A glutamate on one of the target's strands sat in the middle of this site, with a second glutamate close by and an isoleucine and a tyrosine offering nonpolar surface alongside. The target was an ArnR1-like winged helix-turn-helix domain-containing protein from Listeria, and the binder was a nanobody.

Target sequence: MINKEFVKEKLCALTLLKQLNEKYLSFERIRVDPPRSLSVYDIKQVAYILDTFVTYGIVIFEVEGQDRVYYLTSLGKRLIQKVHQRQ

Starting nanobody: QVQLVESGGGLVQAGGSLRLSCAASRRLSDEWVMAWFRQAPGKEREFVAKIVLIGDRPTYGDSVKGRFTISRDKGKNTVYLQMDSLKPEDTAVYYCAARELRYTTSGEETYDYWGQGTQVTVSS

The two are predicted to dock like this:
Amino acid sequence: MINKEFVKEKLCALTLLKQLNEKYLSFERIRVDPPRSLSVYDIKQVAYILDTFVTYGIVIFEVEGQDRVYYLTSLGKRLIQKVHQRQ
Amino acid sequence: QVQLVESGGGLVQAGGSLRLSCAASRRLSDEWVMAWFRQAPGKEREFVAKIVLIGDRPTYGDSVKGRFTISRDKGKNTVYLQMDSLKPEDTAVYYCAARELRYTTSGEETYDYWGQGTQVTVSS
């Protein structure tokens, strides 16, 4: 039986990867003015998934004042490219 | 060890433009930051611009925002500073610097590698 929270987390994670593949993400901007695709997710869930991506080396961030700016790593880019090739 | 070499400095009239280049002696991975600083005679070194290589994300000092553009050539180990609408106040030695991208320490930037500098002089 598929847990609804795991499905929601996977959808949020895929959305974040798509956004990061287009452009780096300022956490402060997501918090204040999220893209429409991310506006349906709670900011705490977004932060949790970004932390998970950092732990697994999928994204990296730099602290800028009170903001964190997230970047997709080479590993993250390869994972997205493999998904595209399967389509 | 990384060596950085700046080029493109010179004398220019106010309102003019210059393009600085900074070449690194080896390929830097995307998990690096490259930056420009400047120092006018008798003044402290001032942050000008940086670029986080992994996302090509630029950041600018307030005094140059809107006039300067930092960029890089992904095929070359080179970072550029396009300087437009130059003012006499932009007269300085411009230094290229590099560091690894770090997760930690709010507000702390530590650059491990520095070039020898290139002179930019903007006449009235």
């Amino acid at each position: 039986m598929i847990n609804k929270e795991f499905v929601k987390e996977k959808l949020c994670a895929l959305t974040l990867l798509k956004q990061l593949n287009e452009k780096y993400l300022s956490f402060e901007r997501i918090r204040v003015d999220p893209p429409r695709s991310l506006s349906v997710y709670d900011i705490k869930q977004v932060a949790y998934i970004l932390d998970t991506f950092v732990t697994y080396g999928i994204v990296i961030f730099e602290v800028e004042g009170q903001d964190r700016v997230y970047y997709l790593t080479s590993l993250g880019k390869r994972l997205i490219q493999k998904v595209h090739q399967r389509q | 060890q990384v060596q950085l070499v700046e080029s493109g400095g010179g004398l220019v009239q106010a309102g003019g433009s210059l393009r600085l280049s900074c070449a690194a002696s080896r390929r830097l991975s995307d998990e690096w930051v490259m930056a420009w600083f400047r120092q006018a005679p008798g003044k402290e070194r001032e942050f000008v611009a940086k670029i986080v290589l992994i996302g090509d994300r630029p950041t600018y000092g307030d005094s140059v925002k809107g006039r300067f553009t930092i960029s890089r050539d992904k095929g070359k180990n080179t970072v550029y500073l396009q300087m437009d609408s130059l003012k006499p106040e932009d007269t300085a030695v411009y230094y290229c610097a590099a560091r690894e991208l770090r997760y930690t320490t709010s507000g702390e930037e530590t650059y491990d590698y520095w070039g020898q500098g290139t002179q930019v002089t903007v006449s009235s």

All structures and outcomes here were computed, with each edit's effect inferred from a predicted complex and never measured. Numbering runs sequentially along each chain, without an antibody scheme.

In the starting model, the binder's Lys50 (CDR2) and Arg99 (CDR3) formed salt bridges with that central glutamate, the target's Glu62. Binder Lys50 and Arg57 also paired with target Glu64. CDR2 covered the target's Tyr71, while CDR1 and CDR3 met its Ile60.

The first design changed isoleucine 54 to arginine in CDR2, where the isoleucine had rested against the target's Tyr71, Leu72 and Thr73. Predicted binding showed no real change from the start. The arginine kept the Tyr71 contact but came near the like charge of target Lys77. Binder Asp30 gained a salt bridge to that lysine and binder Glu31 hydrogen-bonded to target Ser74, which may have offset the repulsion. The edit was not kept.

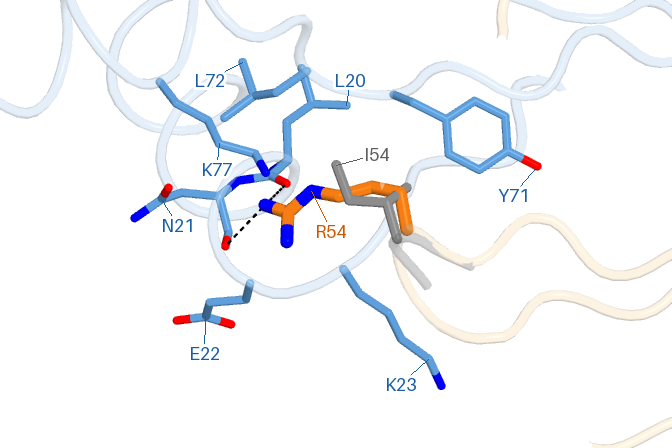
Isoleucine 54 to arginine near target Tyr71, Leu72 and Lys77, with the old binder laid onto the new pose, the old side chain gray, the new one orange and target residues blue. In every panel, a dashed line is a polar contact in that particular model; the description keeps to bonds found in a majority of the models.

The next design combined isoleucine 54 to alanine, arginine 57 to serine and tyrosine 103 to leucine. Besides its salt bridge, Arg57 had lain against the target's Tyr24, Val69 and Tyr71, while Tyr103 in CDR3 had covered target Val54, Ile60 and Phe61. Predicted binding deteriorated, and no reliable pose emerged. Shortening three contacting side chains plausibly removed too much interface.

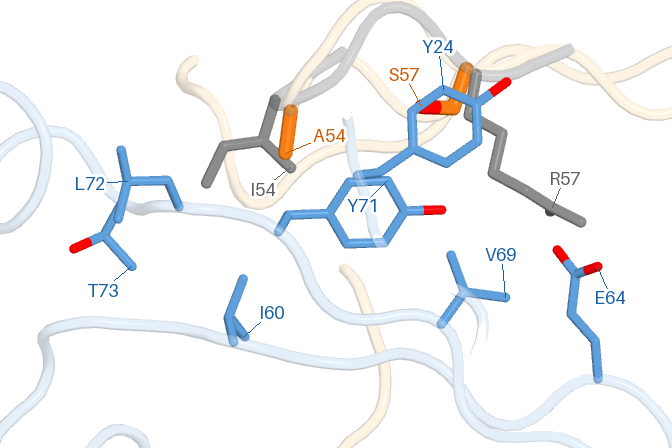
Arginine 57 to serine and isoleucine 54 to alanine, laid onto the earlier pose near target Tyr24, Glu64 and Tyr71.

Glutamate 31 to aspartate came with tyrosine 103 to valine and serine 106 to methionine. Glu31 had leaned on the target's Ile60, Tyr103 on the patch around target Phe61, and Ser106 had just brushed target Val63 and Gly65. Modelled binding went down. With the binder's placement uncertain, the loss could not be traced to one edit.

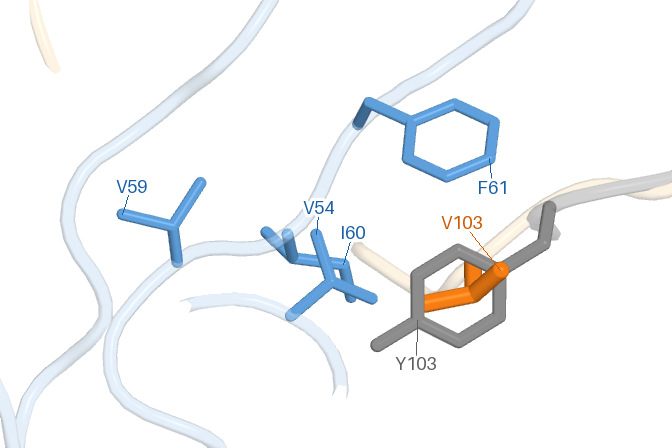
Tyrosine 103 to valine beside target Val54, Ile60 and Phe61.

Valine 52 to arginine was tried alone, at a CDR2 position that sat against the target's Tyr71. This binder was predicted to be weaker than the starting one, and it had no dependable pose. Although the target's glutamates were nearby, a long cation probably fitted poorly in a space that had held a valine.

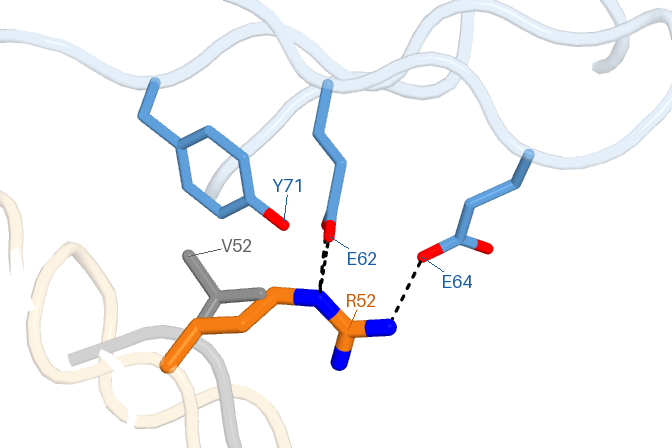
Valine 52 to arginine near target Glu62, Glu64 and Tyr71.

Another design made aspartate 30 to threonine, tyrosine 103 to alanine and serine 106 to alanine. Asp30 had no consistent partner, Tyr103 covered the target's Phe61 patch, and Ser106 made only glancing contact. The variant was modelled as equivalent to the start and was set aside. Ala103 still touched target Phe61, binder Thr59 gained a hydrogen bond to target Glu64, and binder Leu101 reached target Tyr71. The large ring at 103 therefore seemed dispensable, at least in this combination.

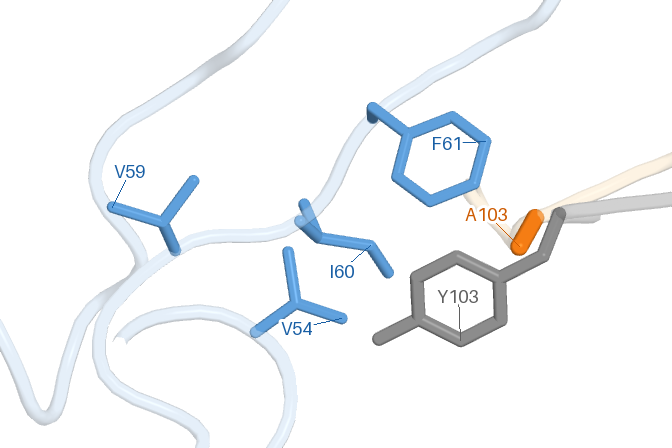
Tyrosine 103 to alanine beside target Val54, Ile60 and Phe61.

Valine 52 to threonine put a hydroxyl in place of a methyl group on the residue facing the target's Tyr71. This edit boosted predicted binding. Thr52 stayed against Tyr71 and also contacted target Glu62, donating a hydrogen bond to it. Binder Thr59 bonded to target Glu64, although binder Ile54 lost touch with target Thr73. Threonine likely suited the position because it kept valine's shape while offering the carboxylate a polar partner. This became the best design so far, and the base for further edits.

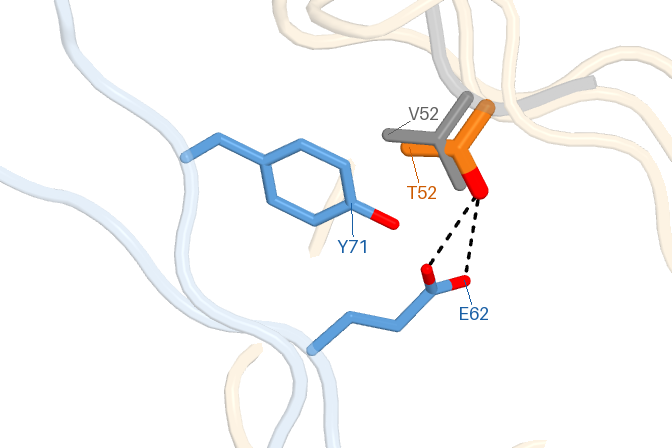
Valine 52 to threonine beside target Glu62 and Tyr71.

Valine 33 to serine, arginine 99 to glutamate and leucine 101 to phenylalanine were then made together. Val33 had grazed the target's Glu62, Arg99 had paired with it, and Leu101 had rested on both Glu62 and target Ile60. The prediction was a regression from the best design so far, with no trustworthy pose. Placing an acid opposite Glu62 was the likeliest cause, though it was not isolated.

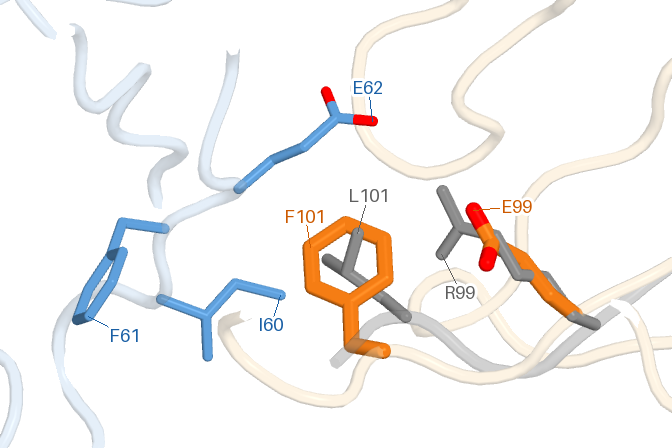
Leucine 101 to phenylalanine and arginine 99 to glutamate near target Ile60, Phe61 and Glu62.

The following design carried glycine 55 to methionine, arginine 57 to methionine and threonine 104 to isoleucine. Gly55 had skimmed the target's Tyr24 and Tyr71, Arg57 had bridged to target Glu64, and Thr104 had lightly touched target Val63. Predicted binding deteriorated sharply, and the complex could not be placed with confidence. Methionine could not reproduce arginine's salt bridge, and a side chain at 55 may also have crowded the loop.

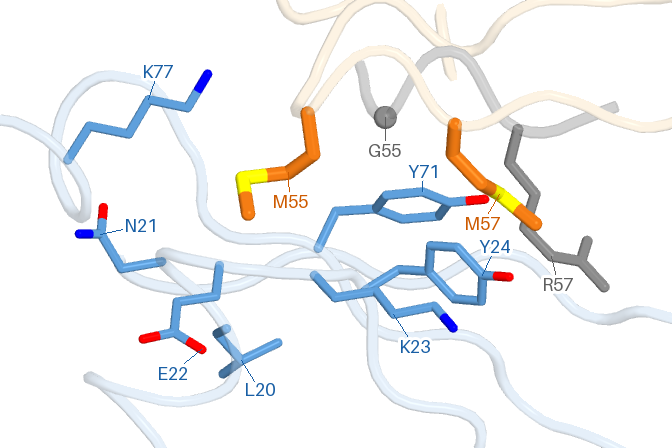
Arginine 57 to methionine and glycine 55 to methionine near target Lys23, Tyr24 and Tyr71.

Three CDR3 edits came next: glutamate 100 to serine, leucine 101 to valine and tyrosine 103 to alanine. Glu100 had no regular contact, Leu101 lay on the target's Ile60 and Glu62, and Tyr103 on its Ile60 and Phe61. Modelled binding went up by a large margin. Val101 kept leucine's partners, Ala103 only brushed target Val63, and Ser100 stayed clear of the target. In CDR2, Arg57 added a salt bridge to target Glu62, Lys50 settled against target Glu64, and Ile54 regained target Thr73. A slimmer, less acidic CDR3 may have let CDR2 seat more closely, but no single edit could be credited. All three were carried forward alongside Thr52.

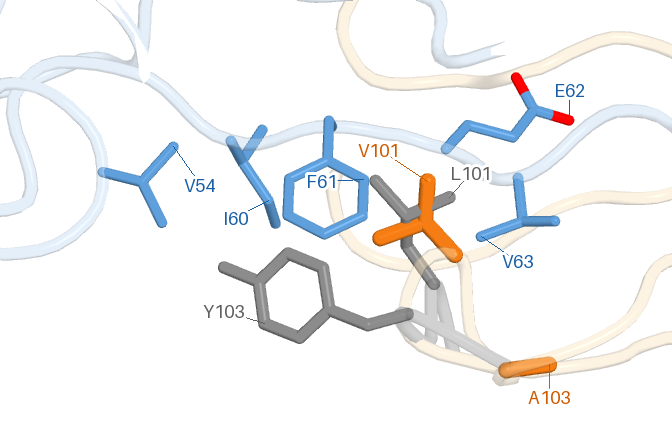
Leucine 101 to valine and tyrosine 103 to alanine near target Ile60, Phe61, Glu62 and Val63.

Valine 33 to alanine was combined with lysine 50 to arginine and threonine 52 to lysine. All three old residues had met the target's Glu62, by a light touch, a salt bridge and a hydrogen bond respectively. This binder was predicted to be far weaker than the best design so far, and its pose was unresolved. As with arginine at 52, the added bulk and charge may have overfilled a pocket of the interface already served by several cations.

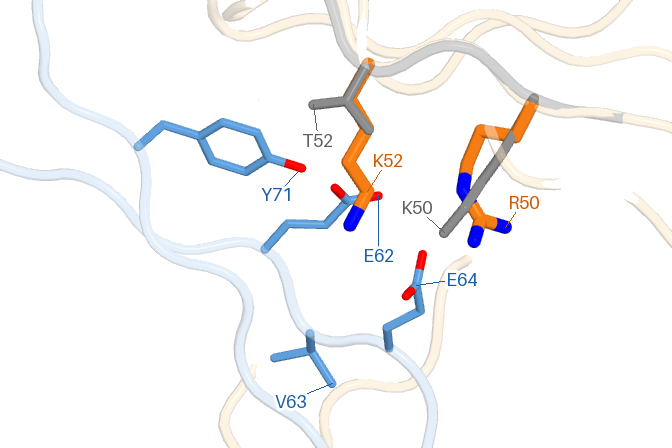
Threonine 52 to lysine and lysine 50 to arginine, laid onto the earlier pose near target Glu62, Glu64 and Tyr71.

Arginine 57 to glycine removed a side chain that now paired with both target glutamates and lay across target Tyr24, Val69 and Tyr71. The variant was modelled as a severely compromised binder, without a credible pose. As a lone edit, it was direct evidence for Arg57, which probably supplied both charge pairing and packing. Glycine may have loosened the loop as well.

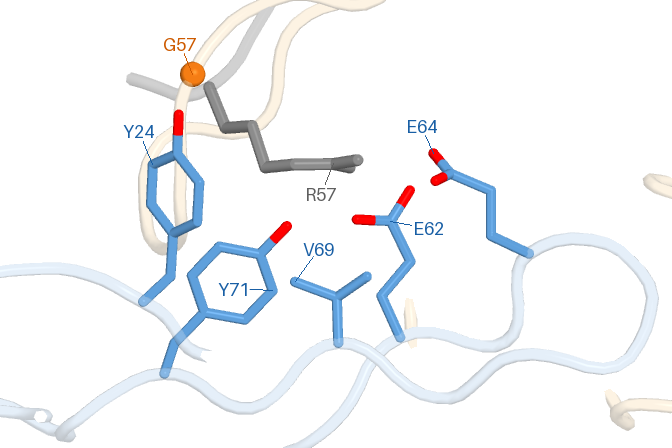
Arginine 57 to glycine, laid onto the earlier pose near target Tyr24, Glu62, Glu64, Val69 and Tyr71.

Threonine 104 to serine, threonine 110 to alanine and aspartate 112 to glutamine all fell in CDR3. Of the old residues, only Thr104 had reached the target, faintly, at Val63. These edits did not appreciably alter predicted binding and were not adopted. Ser104 made the same light contact and the other two made none, consistent with positions outside the core of the interface.

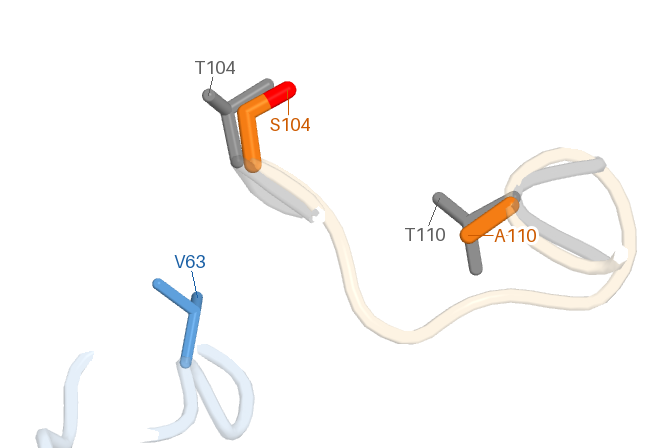
Threonine 104 to serine and threonine 110 to alanine, shown with target Val63.

Proline 58 to threonine changed a CDR2 residue with no lasting target contact. The prediction was level with the best design so far, so proline stayed. Thr58 found no partner either. Binder Lys50 lost its packing against target Glu64, and binder Ile54 its contact with target Thr73, suggesting that neither detail was essential.

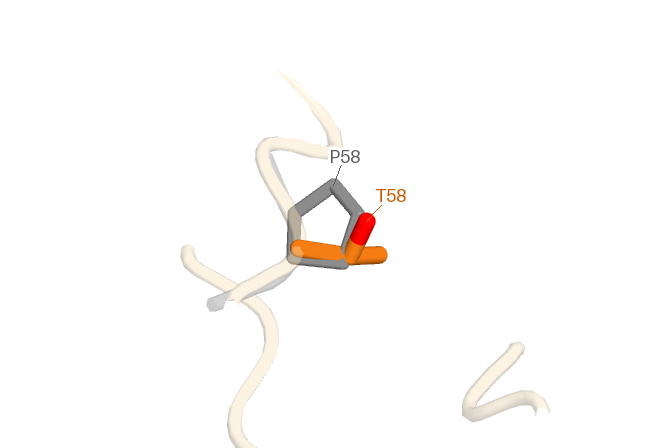
Proline 58 to threonine, with no target residue close enough to be drawn.

Arginine 99 to phenylalanine was joined by alanine 103 to valine and serine 106 to glycine. Arg99 had formed a salt bridge with the target's Glu62, Ala103 had grazed target Val63, and Ser106 by now hydrogen-bonded to the backbone of target Gly65. Predicted binding deteriorated greatly, leaving no reliable pose. Removing both the salt bridge and the hydrogen bond was a plausible cause, though the shares could not be separated.

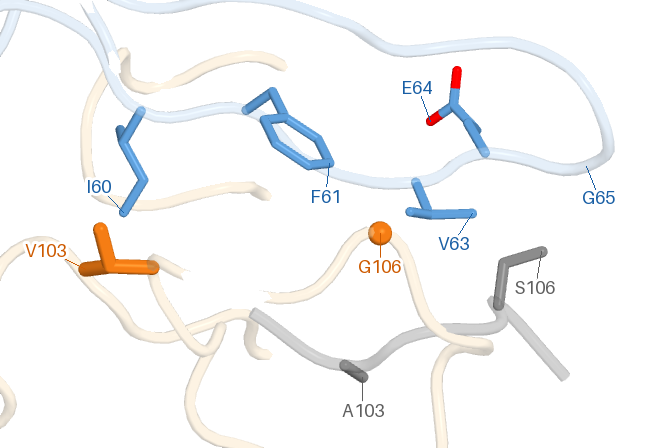
Serine 106 to glycine and alanine 103 to valine, laid onto the earlier pose near target Phe61, Val63 and Gly65.

Tryptophan 32 to tyrosine altered a CDR1 residue that had not consistently engaged the target. Modelled binding stayed put, and the edit was dropped. The tyrosine also stayed out of contact, so either aromatic ring appeared to serve.

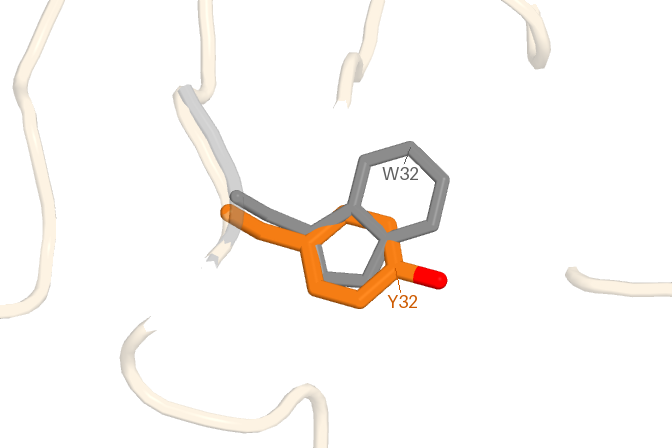
Tryptophan 32 to tyrosine, with no target residue near enough to be drawn.

Threonine 52 to valine came with proline 58 to threonine and threonine 104 to tyrosine. Thr52 had hydrogen-bonded to the target's Glu62, Pro58 had no partner, and Thr104 had skimmed target Val63. This binder was predicted to be weaker than the best design so far. Val52 kept target Tyr71 but lost Glu62, Tyr104 remained marginal, and binder Lys50 no longer packed against target Glu64. Since the edit at 58 had been neutral alone, the missing hydroxyl at 52 was the likeliest explanation.

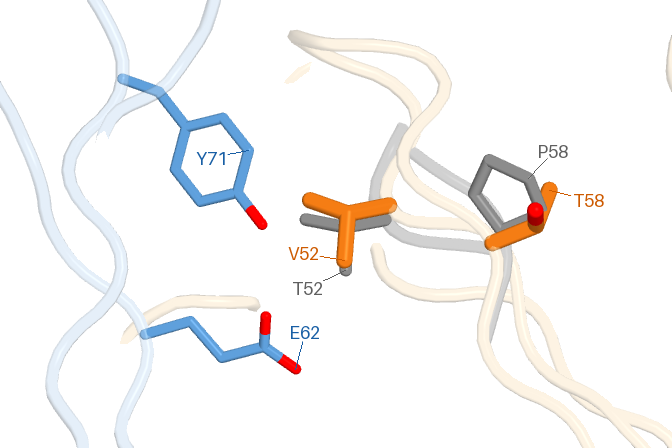
Threonine 52 to valine and proline 58 to threonine, shown with target Glu62 and Tyr71.

Isoleucine 54 to leucine was combined with alanine 103 to serine and threonine 104 to serine. Ile54 had rested on the target's Tyr71 and Thr73, while the other two had lightly met target Val63. The variant was modelled as a much poorer binder. Its pose shifted, with Leu54 touching target Ile60 and Tyr71 and Ser103 losing contact. Binder Glu31 moved from target Ile60 to hydrogen bonds with target Ser74, and binder Arg57 lost its bridge to target Glu62. Ser104 had been tolerated earlier, so the change at 54 or 103 probably drove the shift.

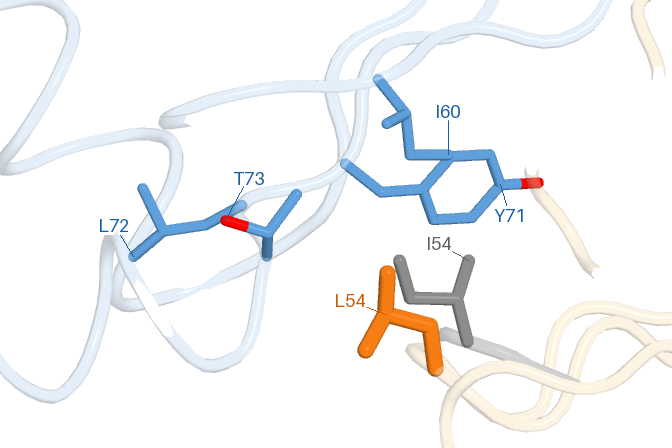
Isoleucine 54 to leucine among target Ile60, Tyr71, Leu72 and Thr73.

Isoleucine 54 to tyrosine was made with threonine 105 to tyrosine and serine 106 to arginine. Ile54 had sat on the target's Tyr71 and Thr73, Thr105 had brushed target Val63, and Ser106 had bonded to the backbone of target Gly65. These edits greatly reduced predicted binding, and no convincing pose remained. Three larger residues may have been hard to accommodate, although size at 54 could not be the whole story, since arginine had been tolerated there.

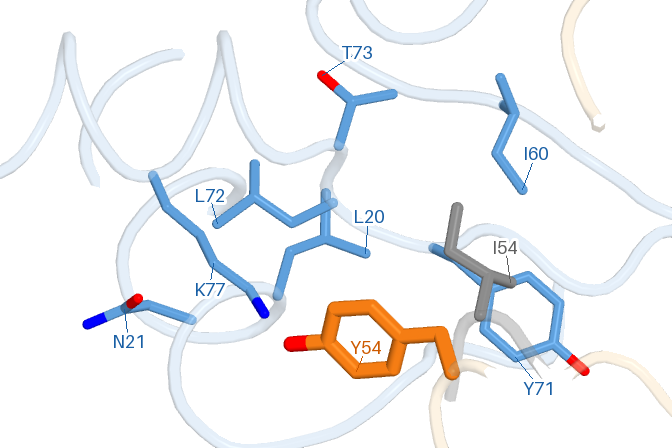
Isoleucine 54 to tyrosine near target Ile60, Tyr71, Thr73 and Lys77.

The best design overall carried valine 52 to threonine, glutamate 100 to serine, leucine 101 to valine and tyrosine 103 to alanine. It was predicted to bind far better than the start, with moderate confidence in the modelled interface.

Final nanobody: QVQLVESGGGLVQAGGSLRLSCAASRRLSDEWVMAWFRQAPGKEREFVAKITLIGDRPTYGDSVKGRFTISRDKGKNTVYLQMDSLKPEDTAVYYCAARSVRATTSGEETYDYWGQGTQVTVSS

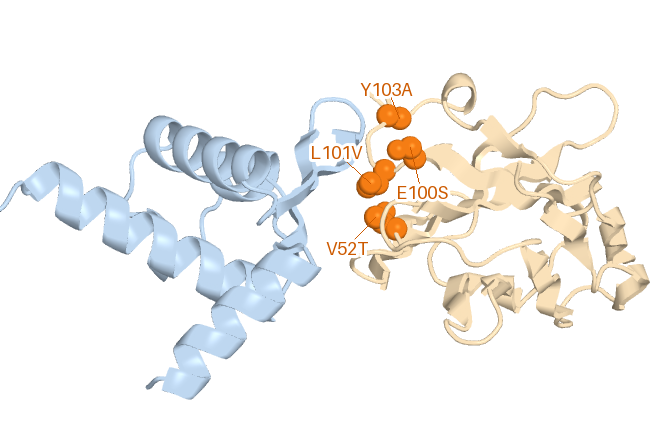
The whole final complex, with the target pale blue, the binder pale orange and side chains that differ from the start as orange spheres.

For this target, the predictions favored surrounding Glu62 and Glu64 with positive charges and hydrogen-bond donors: binder Lys50, Arg57 and Arg99, supported by Thr52 and Thr59. Single edits gave the firmest evidence, for an arginine at 57 that also lay across the target's tyrosines and for a small, hydroxyl-bearing threonine at 52. Around that core, the favored binder kept Ile54 on target Tyr71 and Thr73, Glu31, Val101 and Arg102 against target Ile60, and Ser106 bonded to the backbone of target Gly65. A compact CDR3 with valine at 101 and alanine at 103 was favored as part of a set, while binder positions 32, 58, 110 and 112 tolerated the changes tried. The predictions argued against long cations at 52, stripping Arg57 and, on the weaker evidence of combined edits, replacing Arg99 or putting bulky residues at 106.